# Swapping side chains on a minibinder against a DUF5655 protein

The target, a DUF5655 domain-containing protein from Candidatus Marsarchaeota: MIHISKQMTVKGVQTRVYEYITNYLEKLGYEIVQKNEPFIVISRKKGQYLLNNASYELWLTIALAGESFVNVFLDYQLRKADEAKKSNNGHVMISNSNEILSEIEKQYEYLWTLLTKYYTD

The starting minibinder, 85 residues long: MSIDFNQIYISASFLRSIINYYIEQIKKNPEKKEKYKKIIEQAKELLKPIIEEVEKNPDEYAKAVGPEDAKEELKDFKELLKELS

Co-folded model of the target and the binder:
């Protein structure tokens, strides 16, 4: 199981950063699973990743702490998909684990750019 | 099905980090102690039902974090609820 932690700092107010993140998760292809406002949001990337005839889902948990500078903690988890929930939704074919690590880095870069370059308090 | 025990571990670990962050902020800004204690109490209220779920299902939690670590992590989370009580 892949479990990757990332962290960034965002200038802003924690509740507004939280709202901004949750509003953009769906635009980034995530489905929100649970909100624990104003600290944690749990989400899952739509679609599945196919590796070695197994299906995986990408889960993203984001946690916030701070005031004028909000610490944003991210946990990316690749979870094996439930076989009873066979899905014909979009699949991303991957040939090795390095491709999934590269995809996680791209997903992090999207969020980093969103929060550091485009977010204004 | 909504949240599994891997997710419970991740959520509890983040709540611990949030609580510890604000405990350290009290040390740096003691004049803001009452404000930060309120935030810590909010995080504790989210942590309590997580601890209850772990206690109802200790074997499933042990599968998520490893059997040796499961006892130590649960103990840490319970002790954290007592901070600044």
């Amino acid at each position: 199981m892949i479990h990757i932690s990332k962290q960034m700092t965002v200038k802003g107010v924690q509740t507004r950063v939280y709202e901004y993140i949750t509003n953009y998760l769906e635009k980034l292809g995530y489905e929100i699973v649970q909100k624990n406002e104003p600290f944690i949001v749990i989400s899952r990337k739509k679609g599945q990743y196919l590796l070695n005839n197994a299906s995986y889902e990408l889960w993203l948990t984001i946690a916030l702490a701070g005031e004028s500078f909000v610490n944003v903690f991210l946990d990316y988890q690749l979870r094996k998909a439930d076989e009873a929930k066979k899905s014909n939704n979009g699949h991303v074919m991957i040939s090795n684990s390095n491709e999934i690590l590269s995809e996680i880095e791209k997903q992090y870069e999207y969020l980093w750019t969103l929060l550091t370059k485009y977010y204004t308090d | 099905m909504s949240i599994d025990f891997n997710q419970i571990y991740i959520s509890a670990s983040f709540l611990r980090s949030i609580i510890n962050y604000y405990i350290e902020q009290i040390k740096k800004n003691p004049e803001k102690k009452e404000k930060y204690k309120k935030i810590i109490e909010q995080a504790k209220e989210l942590l309590k039902p997580i601890i209850e779920e772990v206690e109802k299902n200790p074997d499933e939690y042990a599968k998520a974090v490893g059997p040796e670590d499961a006892k130590e992590e649960l103990k840490d989370f319970k002790e954290l609820l007592k901070e600044l009580s």

The site lies mostly on the target's β-strands. Target Phe39, Ile40, Ile42, Thr61, Ala63, Ala65 and Phe73 form a largely nonpolar surface, with charges supplied by target Glu67, Asp75 and Arg79. The binder lays helix 1 across these strands, while helix 2 meets target Phe39 and Glu67.

All structures and binding effects here are computed predictions, and none has been measured. Below, residues belong to the binder unless labelled as the target's.

## Step 1: Asn6Phe + Gln25Met + Leu46Gln

In helix 1, Asn6 grazes target Met1 and Gln77, and Gln25 has no stable partner. Leu46 in helix 2 rests against target Asn36 and Phe39.

Computed binding goes up sharply, making this the running best. Phe6 covers target Met1, His3 and Gln77, and Ile10 now reaches target His3. Gln46 keeps leucine's partners and adds a hydrogen bond to the backbone of target Glu37, while Met25 stays free. The extra surface buried by the ring may help, but no swap is tested alone.

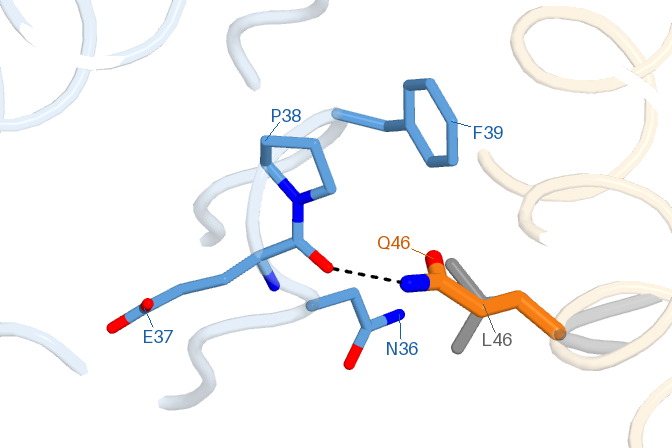
Leu46Gln, with the old side chain gray, the new one orange, and target Asn36, Glu37, Pro38 and Phe39 blue. Dashes in these pictures mark polar contacts in a single prediction; the text goes by what most predictions agree on, which may be fewer bonds.

## Step 2: Met1His + Ser11Thr + Phe14Leu + Ser17Lys

Met1 brushes target Lys85. Along helix 1, Ser11 skims target Ile40 and Ile42, Phe14 lies on target Thr61, Ala63, Phe73 and Asp75, and Ser17 has no lasting contact.

The modelled interaction gets stronger, and all four swaps carry forward. Leu14 keeps target Thr61 and Ala63, Lys17 meets target Phe73, and Thr11 adds a light touch on target Asn36. His1 is free, and Gln46 loses target Phe39. Leucine may fit the sheet more easily, with lysine's hydrocarbon stem covering the ring it leaves behind.

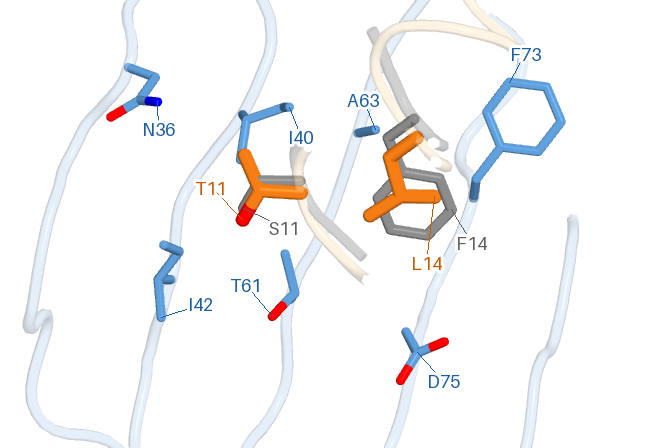
Phe14Leu + Ser11Thr with target Ile40, Ile42, Thr61, Ala63 and Phe73.

## Step 3: Gln7Tyr + Ile39Val + Ala43Trp

Gln7 in helix 1 sits against target Ile42 and hydrogen-bonds to target Thr61 and Arg79. Ile39 and Ala43 in helix 2 both touch target Phe39.

The calculation strongly disfavors this set, so it is dropped. The binder shifts: Tyr7 and Val39 hold no contacts, though Trp43 still meets target Phe39. Tyr9 finds target Trp59 and Arg79, but Asp4 loses its salt bridge to that arginine. One or both large rings probably cannot fit the original arrangement.

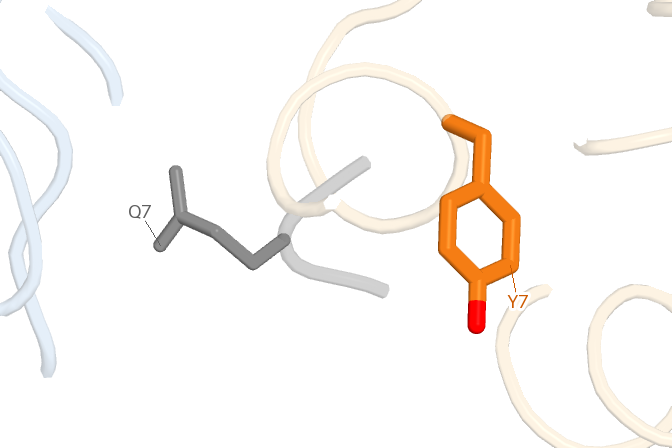
Gln7Tyr, with the old binder laid onto the new pose and no target residue near enough to draw.

## Step 4: His1Pro + Glu31Lys

Both residues sit in loops, and neither engages the target consistently.

Computed binding hardly moves, and the running best stays. Pro1 and Lys31 are also free, although Gln46 regains target Phe39. Even a charge reversal seems to matter little outside the interface.

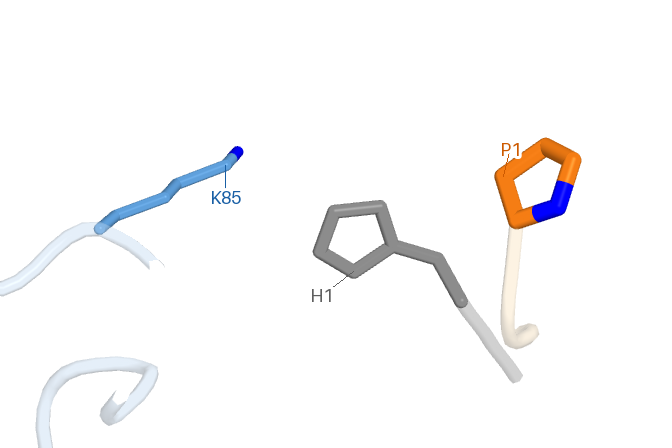
His1Pro with target Lys85.

## Step 5: Ser2Glu + Gln7Gly

Ser2 is a loop residue without a partner, whereas Gln7 links target Ile42, Thr61 and Arg79.

The modelled interaction gets weaker, and the pair is discarded. Glu2 finds nothing, and Gly7 only grazes target Arg79. Losing glutamine's hydrogen bonds and packing is the likely cause, and glycine may also loosen the helix.

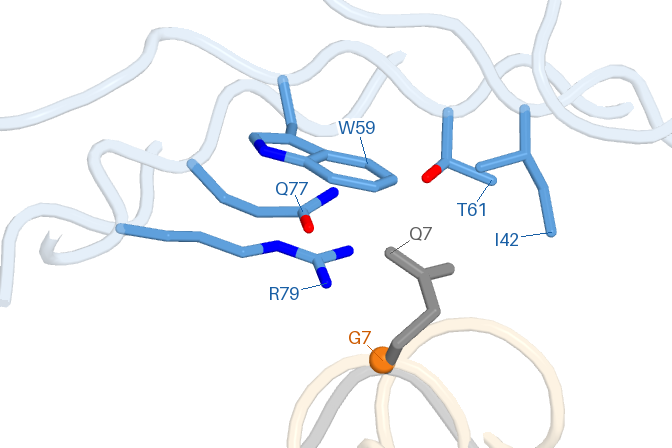
Gln7Gly with target Ile42, Trp59, Thr61, Gln77 and Arg79.

## Step 6: Thr11Ser + Ile18Leu

Thr11 lightly contacts target Asn36, Ile40 and Ile42. Two turns along helix 1, Ile18 nestles among target Phe39, Ala63 and Ala65.

Computed binding goes down steeply, so neither swap is kept. Ser11 still makes only glancing contacts, and Leu18 loses target Ala63. These small changes do not fully explain so large a drop. Both swaps remove a branch at the β-carbon, which suggests that shape close to the backbone matters.

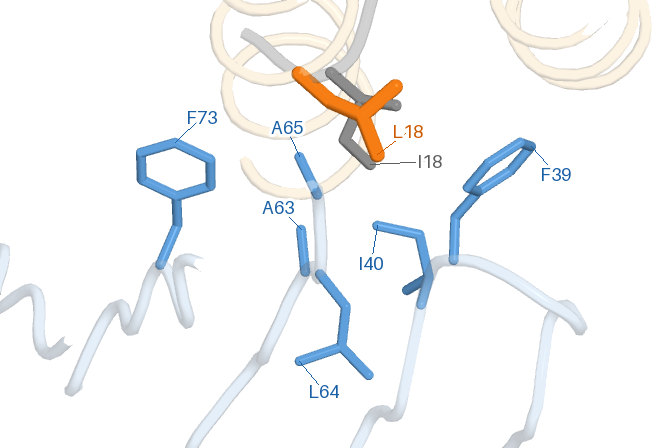
Ile18Leu with target Phe39, Ile40, Ala63 and Ala65.

## Step 7: Phe6Gln + Leu14Ser + Tyr22Trp + Gln46Ser

Phe6 covers target Met1, His3 and Gln77, Leu14 covers target Thr61 and Ala63, and Gln46 holds target Asn36 and Glu37. Tyr22, in helix 1, touches target Ala65 and hydrogen-bonds to target Gln14 and the backbone of target Gly66.

This combination is heavily disfavored by the calculation and set aside. Trp22 lies along target Ala65, Gly66 and Glu67 without tyrosine's hydrogen bonds. Gln6 and Ser46 make faint contacts, and Ser14 meets only target Ile40. A new salt bridge from Lys17 to target Asp75 apparently cannot offset the combined losses.

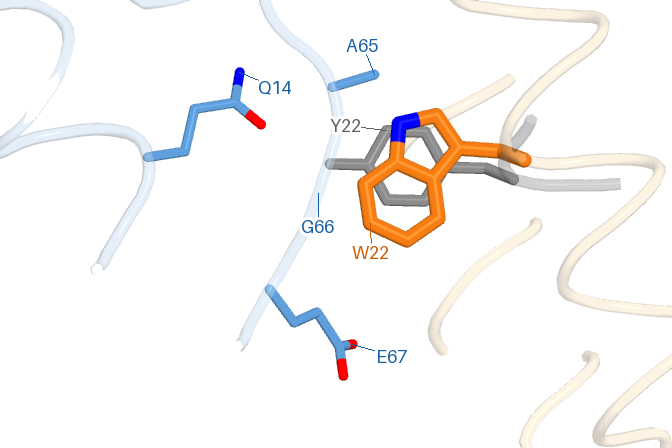
Tyr22Trp with target Gln14, Ala65, Gly66 and Glu67.

## Step 8: Ile10Lys + Gln42Met + Gln46Met

Ile10 in helix 1 presses against target His3, Thr61 and Asp75. In helix 2, Gln42 touches target Phe39, and Gln46 holds target Asn36 and Glu37.

The modelled interaction gets much weaker, leaving the running best in place. Lys10 hydrogen-bonds to target His3 and pairs with target Asp75, but gives up target Thr61. Both methionines touch target Phe39, which Ala43 loses. Stripping water from lysine's charge may cost more than its salt bridge repays.

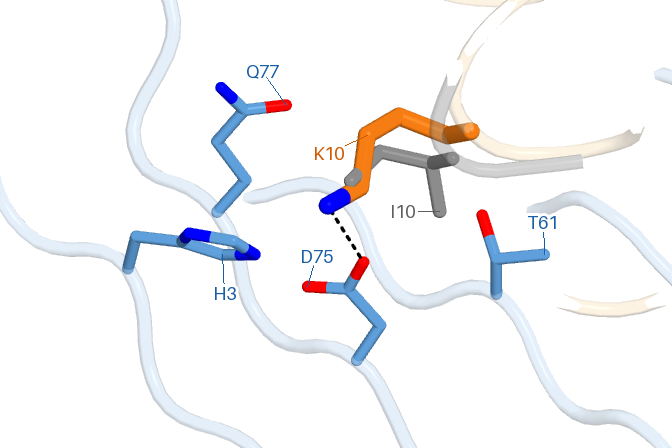
Ile10Lys with target His3, Thr61, Asp75 and Gln77.

## Step 9: His1Arg + Tyr36Arg + Gln46Val

His1 is free, and Tyr36 in helix 2 leans on and hydrogen-bonds to target Glu67. Gln46 touches target Asn36 and bonds to the backbone of target Glu37.

The calculation shows no real preference, so nothing carries forward. Arg1 is free, and Arg36 forms a salt bridge with target Glu67 as Lys35 loses its own, perhaps an even trade. Val46 keeps only target Asn36, suggesting that the backbone hydrogen bond is dispensable.

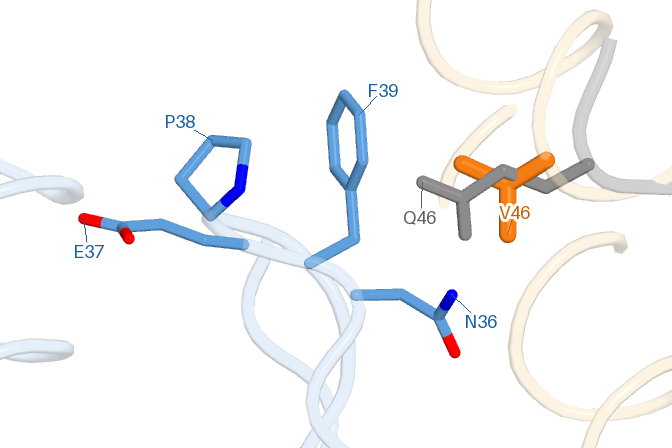
Gln46Val with target Asn36, Glu37, Pro38 and Phe39.

## Step 10: Gln7Ser + Ile10Val + Lys32Arg + Lys35Glu

Gln7 engages target Ile42, Thr61 and Arg79, and Ile10 covers target His3, Thr61 and Asp75. Lys32 in a loop and Lys35 in helix 2 both pair with target Glu67.

Computed binding goes down a long way, and the set is dropped. Ser7 retains only a hydrogen bond to target Arg79, and both Val10 and Phe6 lose target His3. Arg32 preserves its salt bridge, but Glu35 puts a negative charge beside target Glu67. Shorter reach and repulsion could both contribute.

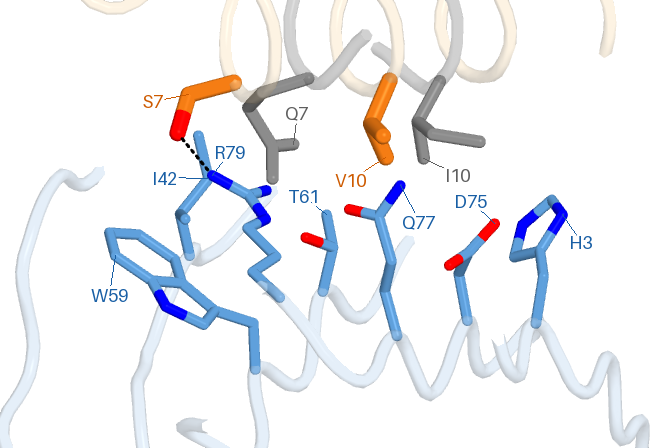
Ile10Val + Gln7Ser with target His3, Ile42, Thr61, Asp75 and Arg79.

## Step 11: Phe6Leu + Ile18Tyr

Phe6 lies over target Met1, His3 and Gln77, and Ile18 over target Phe39, Ala63 and Ala65.

The pair is strongly disfavored by the calculation and is not kept. Leu6 touches target Met1 and Arg79, while Tyr18 trades target Ala63 for target Leu64. Tyr22 loses its bond to target Gln14, and Ile39 and Gln42 leave target Phe39. A bulky ring at position 18 plausibly pushes these neighbors away.

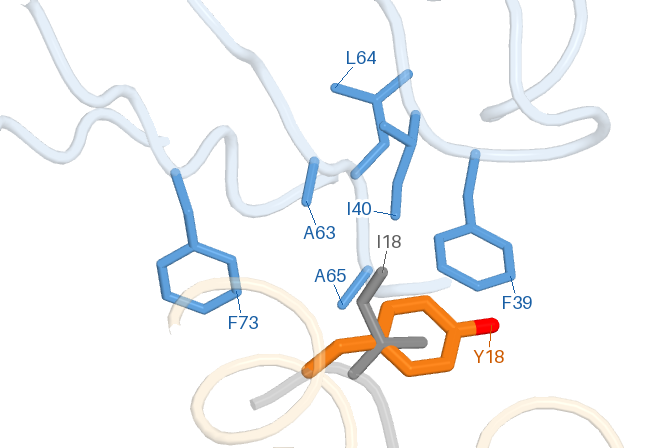
Ile18Tyr with target Phe39, Ala63, Leu64 and Ala65.

## Step 12: Tyr21Val + Tyr61Phe

Tyr21 in helix 1 rests on target Ala65 and Gly66. Tyr61, in helix 3, has no regular contact with the target.

Computed binding goes up, and this becomes the running best. Val21 meets target Ala65 and Phe73, while Tyr22 and Met25 settle against target Gly66. The smaller side chain may let this end of the helix seat more closely. Phe61 stays off the interface, though it could act through the binder's fold.

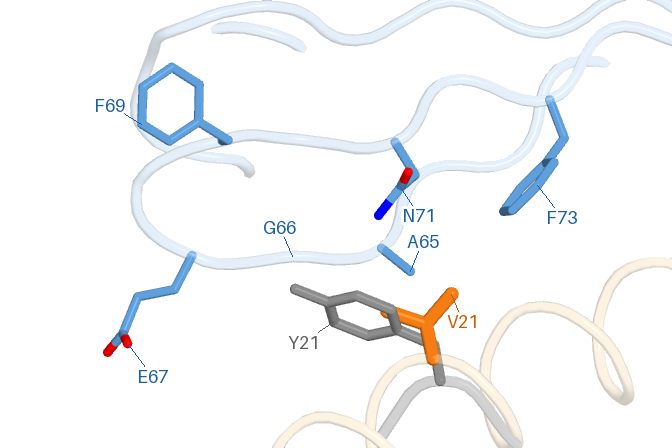
Tyr21Val with target Ala65, Gly66, Asn71 and Phe73.

## Step 13: Ile39Val + Gln42Glu

Both of these helix 2 residues lean against target Phe39.

The modelled interaction is essentially unchanged, so the running best stands. Val39 and Glu42 both keep that contact. Valine's apparent acceptability here points to Gln7Tyr or Ala43Trp as the likelier trouble in step 3.

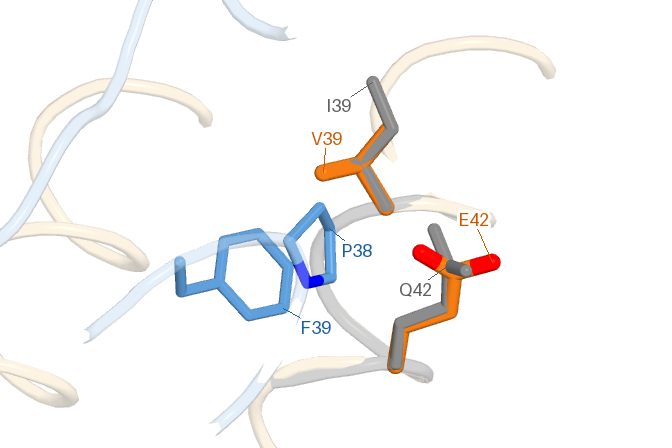
Gln42Glu + Ile39Val with target Pro38 and Phe39.

## Step 14: Asp4Trp + Leu14Phe + Ile18Val + Lys32Asn

Loop residues Asp4 and Lys32 form salt bridges with target Arg79 and Glu67, respectively. Leu14 covers target Thr61 and Ala63, and Ile18 contacts target Phe39, Ile40, Ala63 and Ala65.

Computed binding goes down sharply, and the swaps are discarded. The binder moves, both salt bridges vanish, and Tyr22 releases target Gln14. Phe14 spreads over target Thr61, Phe73, Leu74 and Asp75, while Val18 merely brushes target Ala63. Since the starting design accommodates Phe14, the smaller residue at 18 and the lost charges may matter more.

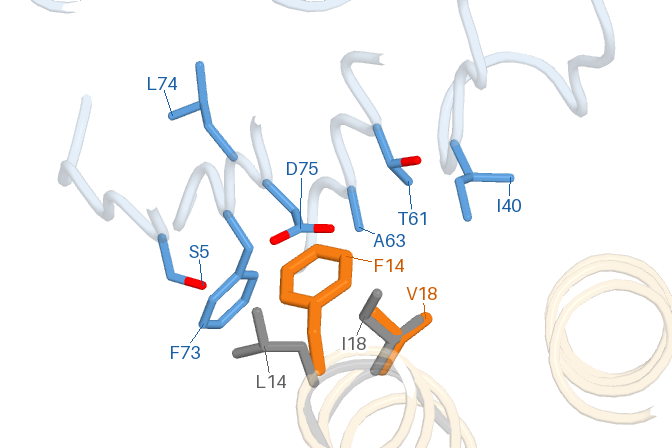
Leu14Phe + Ile18Val, with the old binder laid onto the new pose, beside target Thr61, Ala63, Phe73 and Asp75.

## Step 15: Phe6His + Lys35Arg

Phe6 contacts target Met1, His3 and Gln77, and Lys35 pairs with target Glu67.

The calculation neither favors nor disfavors the pair, and the running best is retained. Arg35 keeps the salt bridge, while His6 only skims target Gln77. The contacts do not explain why that lost packing costs so little, which cautions against crediting step 1 to Phe6 alone.

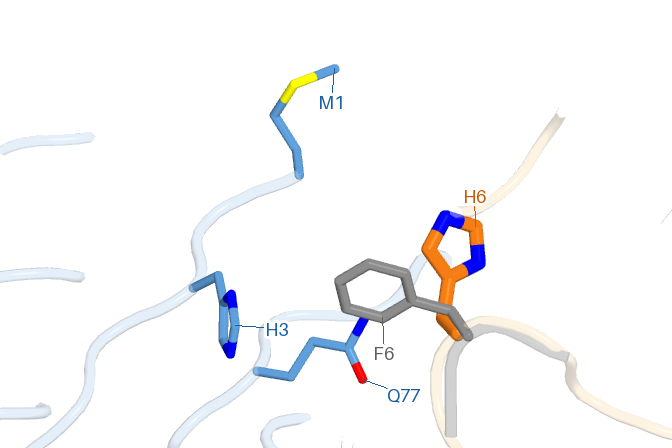
Phe6His with target Met1, His3 and Gln77.

## Step 16: Asp4Gln + Leu14Glu

Asp4 pairs with target Arg79, and Leu14 sits on target Thr61 and Ala63.

The modelled interaction gets far weaker, and both swaps are dropped. The binder cannot be placed reliably, so there are no new contacts to interpret. A likely problem is a carboxylate facing a mostly nonpolar patch near target Asp75.

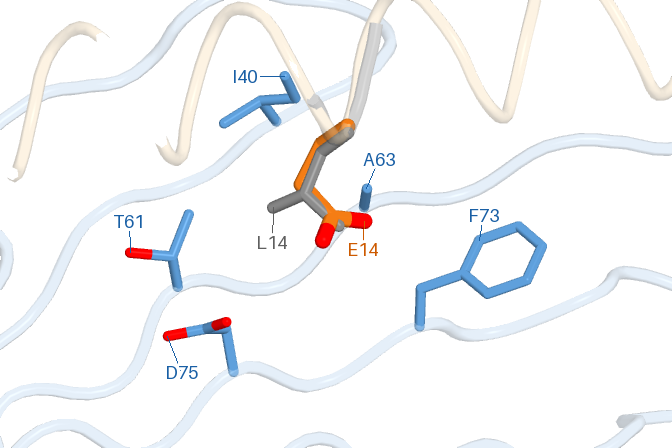
Leu14Glu, with the variant laid onto the earlier design's pose, beside target Thr61, Ala63, Phe73 and Asp75.

## Step 17: Asp4Pro + Phe6Trp

Asp4 again starts paired with target Arg79, and Phe6 against target Met1, His3 and Gln77.

Computed binding stays about level, so the swaps are not adopted. Pro4 meets target Trp59, Trp6 lies on target Trp59, Gln77 and Arg79, and Ile3 reaches target Gln34. This new packing may balance the loss of the salt bridge and of Gln7's hydrogen bond to target Arg79.

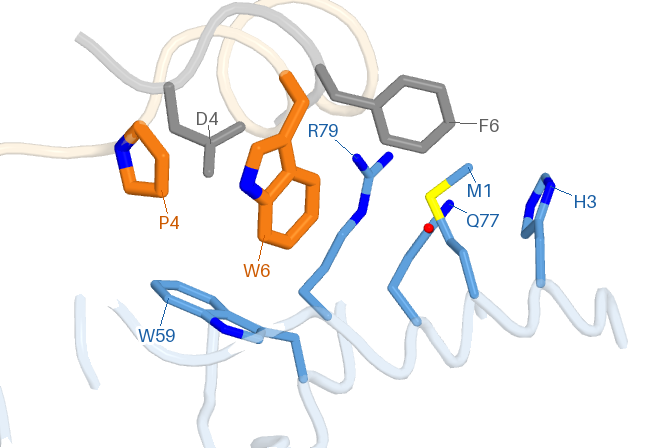
Phe6Trp + Asp4Pro with target Met1, His3, Trp59, Gln77 and Arg79.

## The resulting design

The best design overall comes from step 12, and its predicted binding is far stronger than the start's. It carries Met1His + Asn6Phe + Ser11Thr + Phe14Leu + Ser17Lys + Tyr21Val + Gln25Met + Leu46Gln + Tyr61Phe.

Its sequence: HSIDFFQIYITASLLRKIINVYIEMIKKNPEKKEKYKKIIEQAKEQLKPIIEEVEKNPDEFAKAVGPEDAKEELKDFKELLKELS

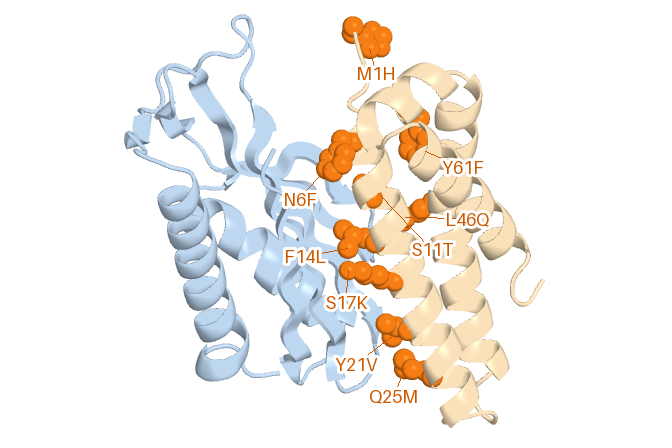
The final complex, with the target pale blue, the binder pale orange and side chains that differ from the start as orange spheres.

## What this target wants from a binder

Every step combines swaps, so preferences at single positions are inferences. The predictions favor medium-sized aliphatic side chains along helix 1: Ile10 and Leu14 over target Thr61, Ile18 among target Phe39, Ala63 and Ala65, and Val21 by target Phe73, with Thr11 and Lys17 alongside.

Around that strip, they favor Gln7 hydrogen-bonding to target Thr61 and Arg79, Tyr22 bonding to target Gln14 and Gly66, and positive charges at 32 and 35 facing target Glu67. Position 6 accepts Phe, His or Trp, and positions 1, 31, 36, 39, 42 and 46 allow some variation.

Designs with weaker computed binding point to what to avoid: charge at 10 or 14, shortening or enlarging Gln7, replacing Ile18 even with leucine or valine, tryptophan at 22 or 43, and an acidic side chain at 35, next to target Glu67.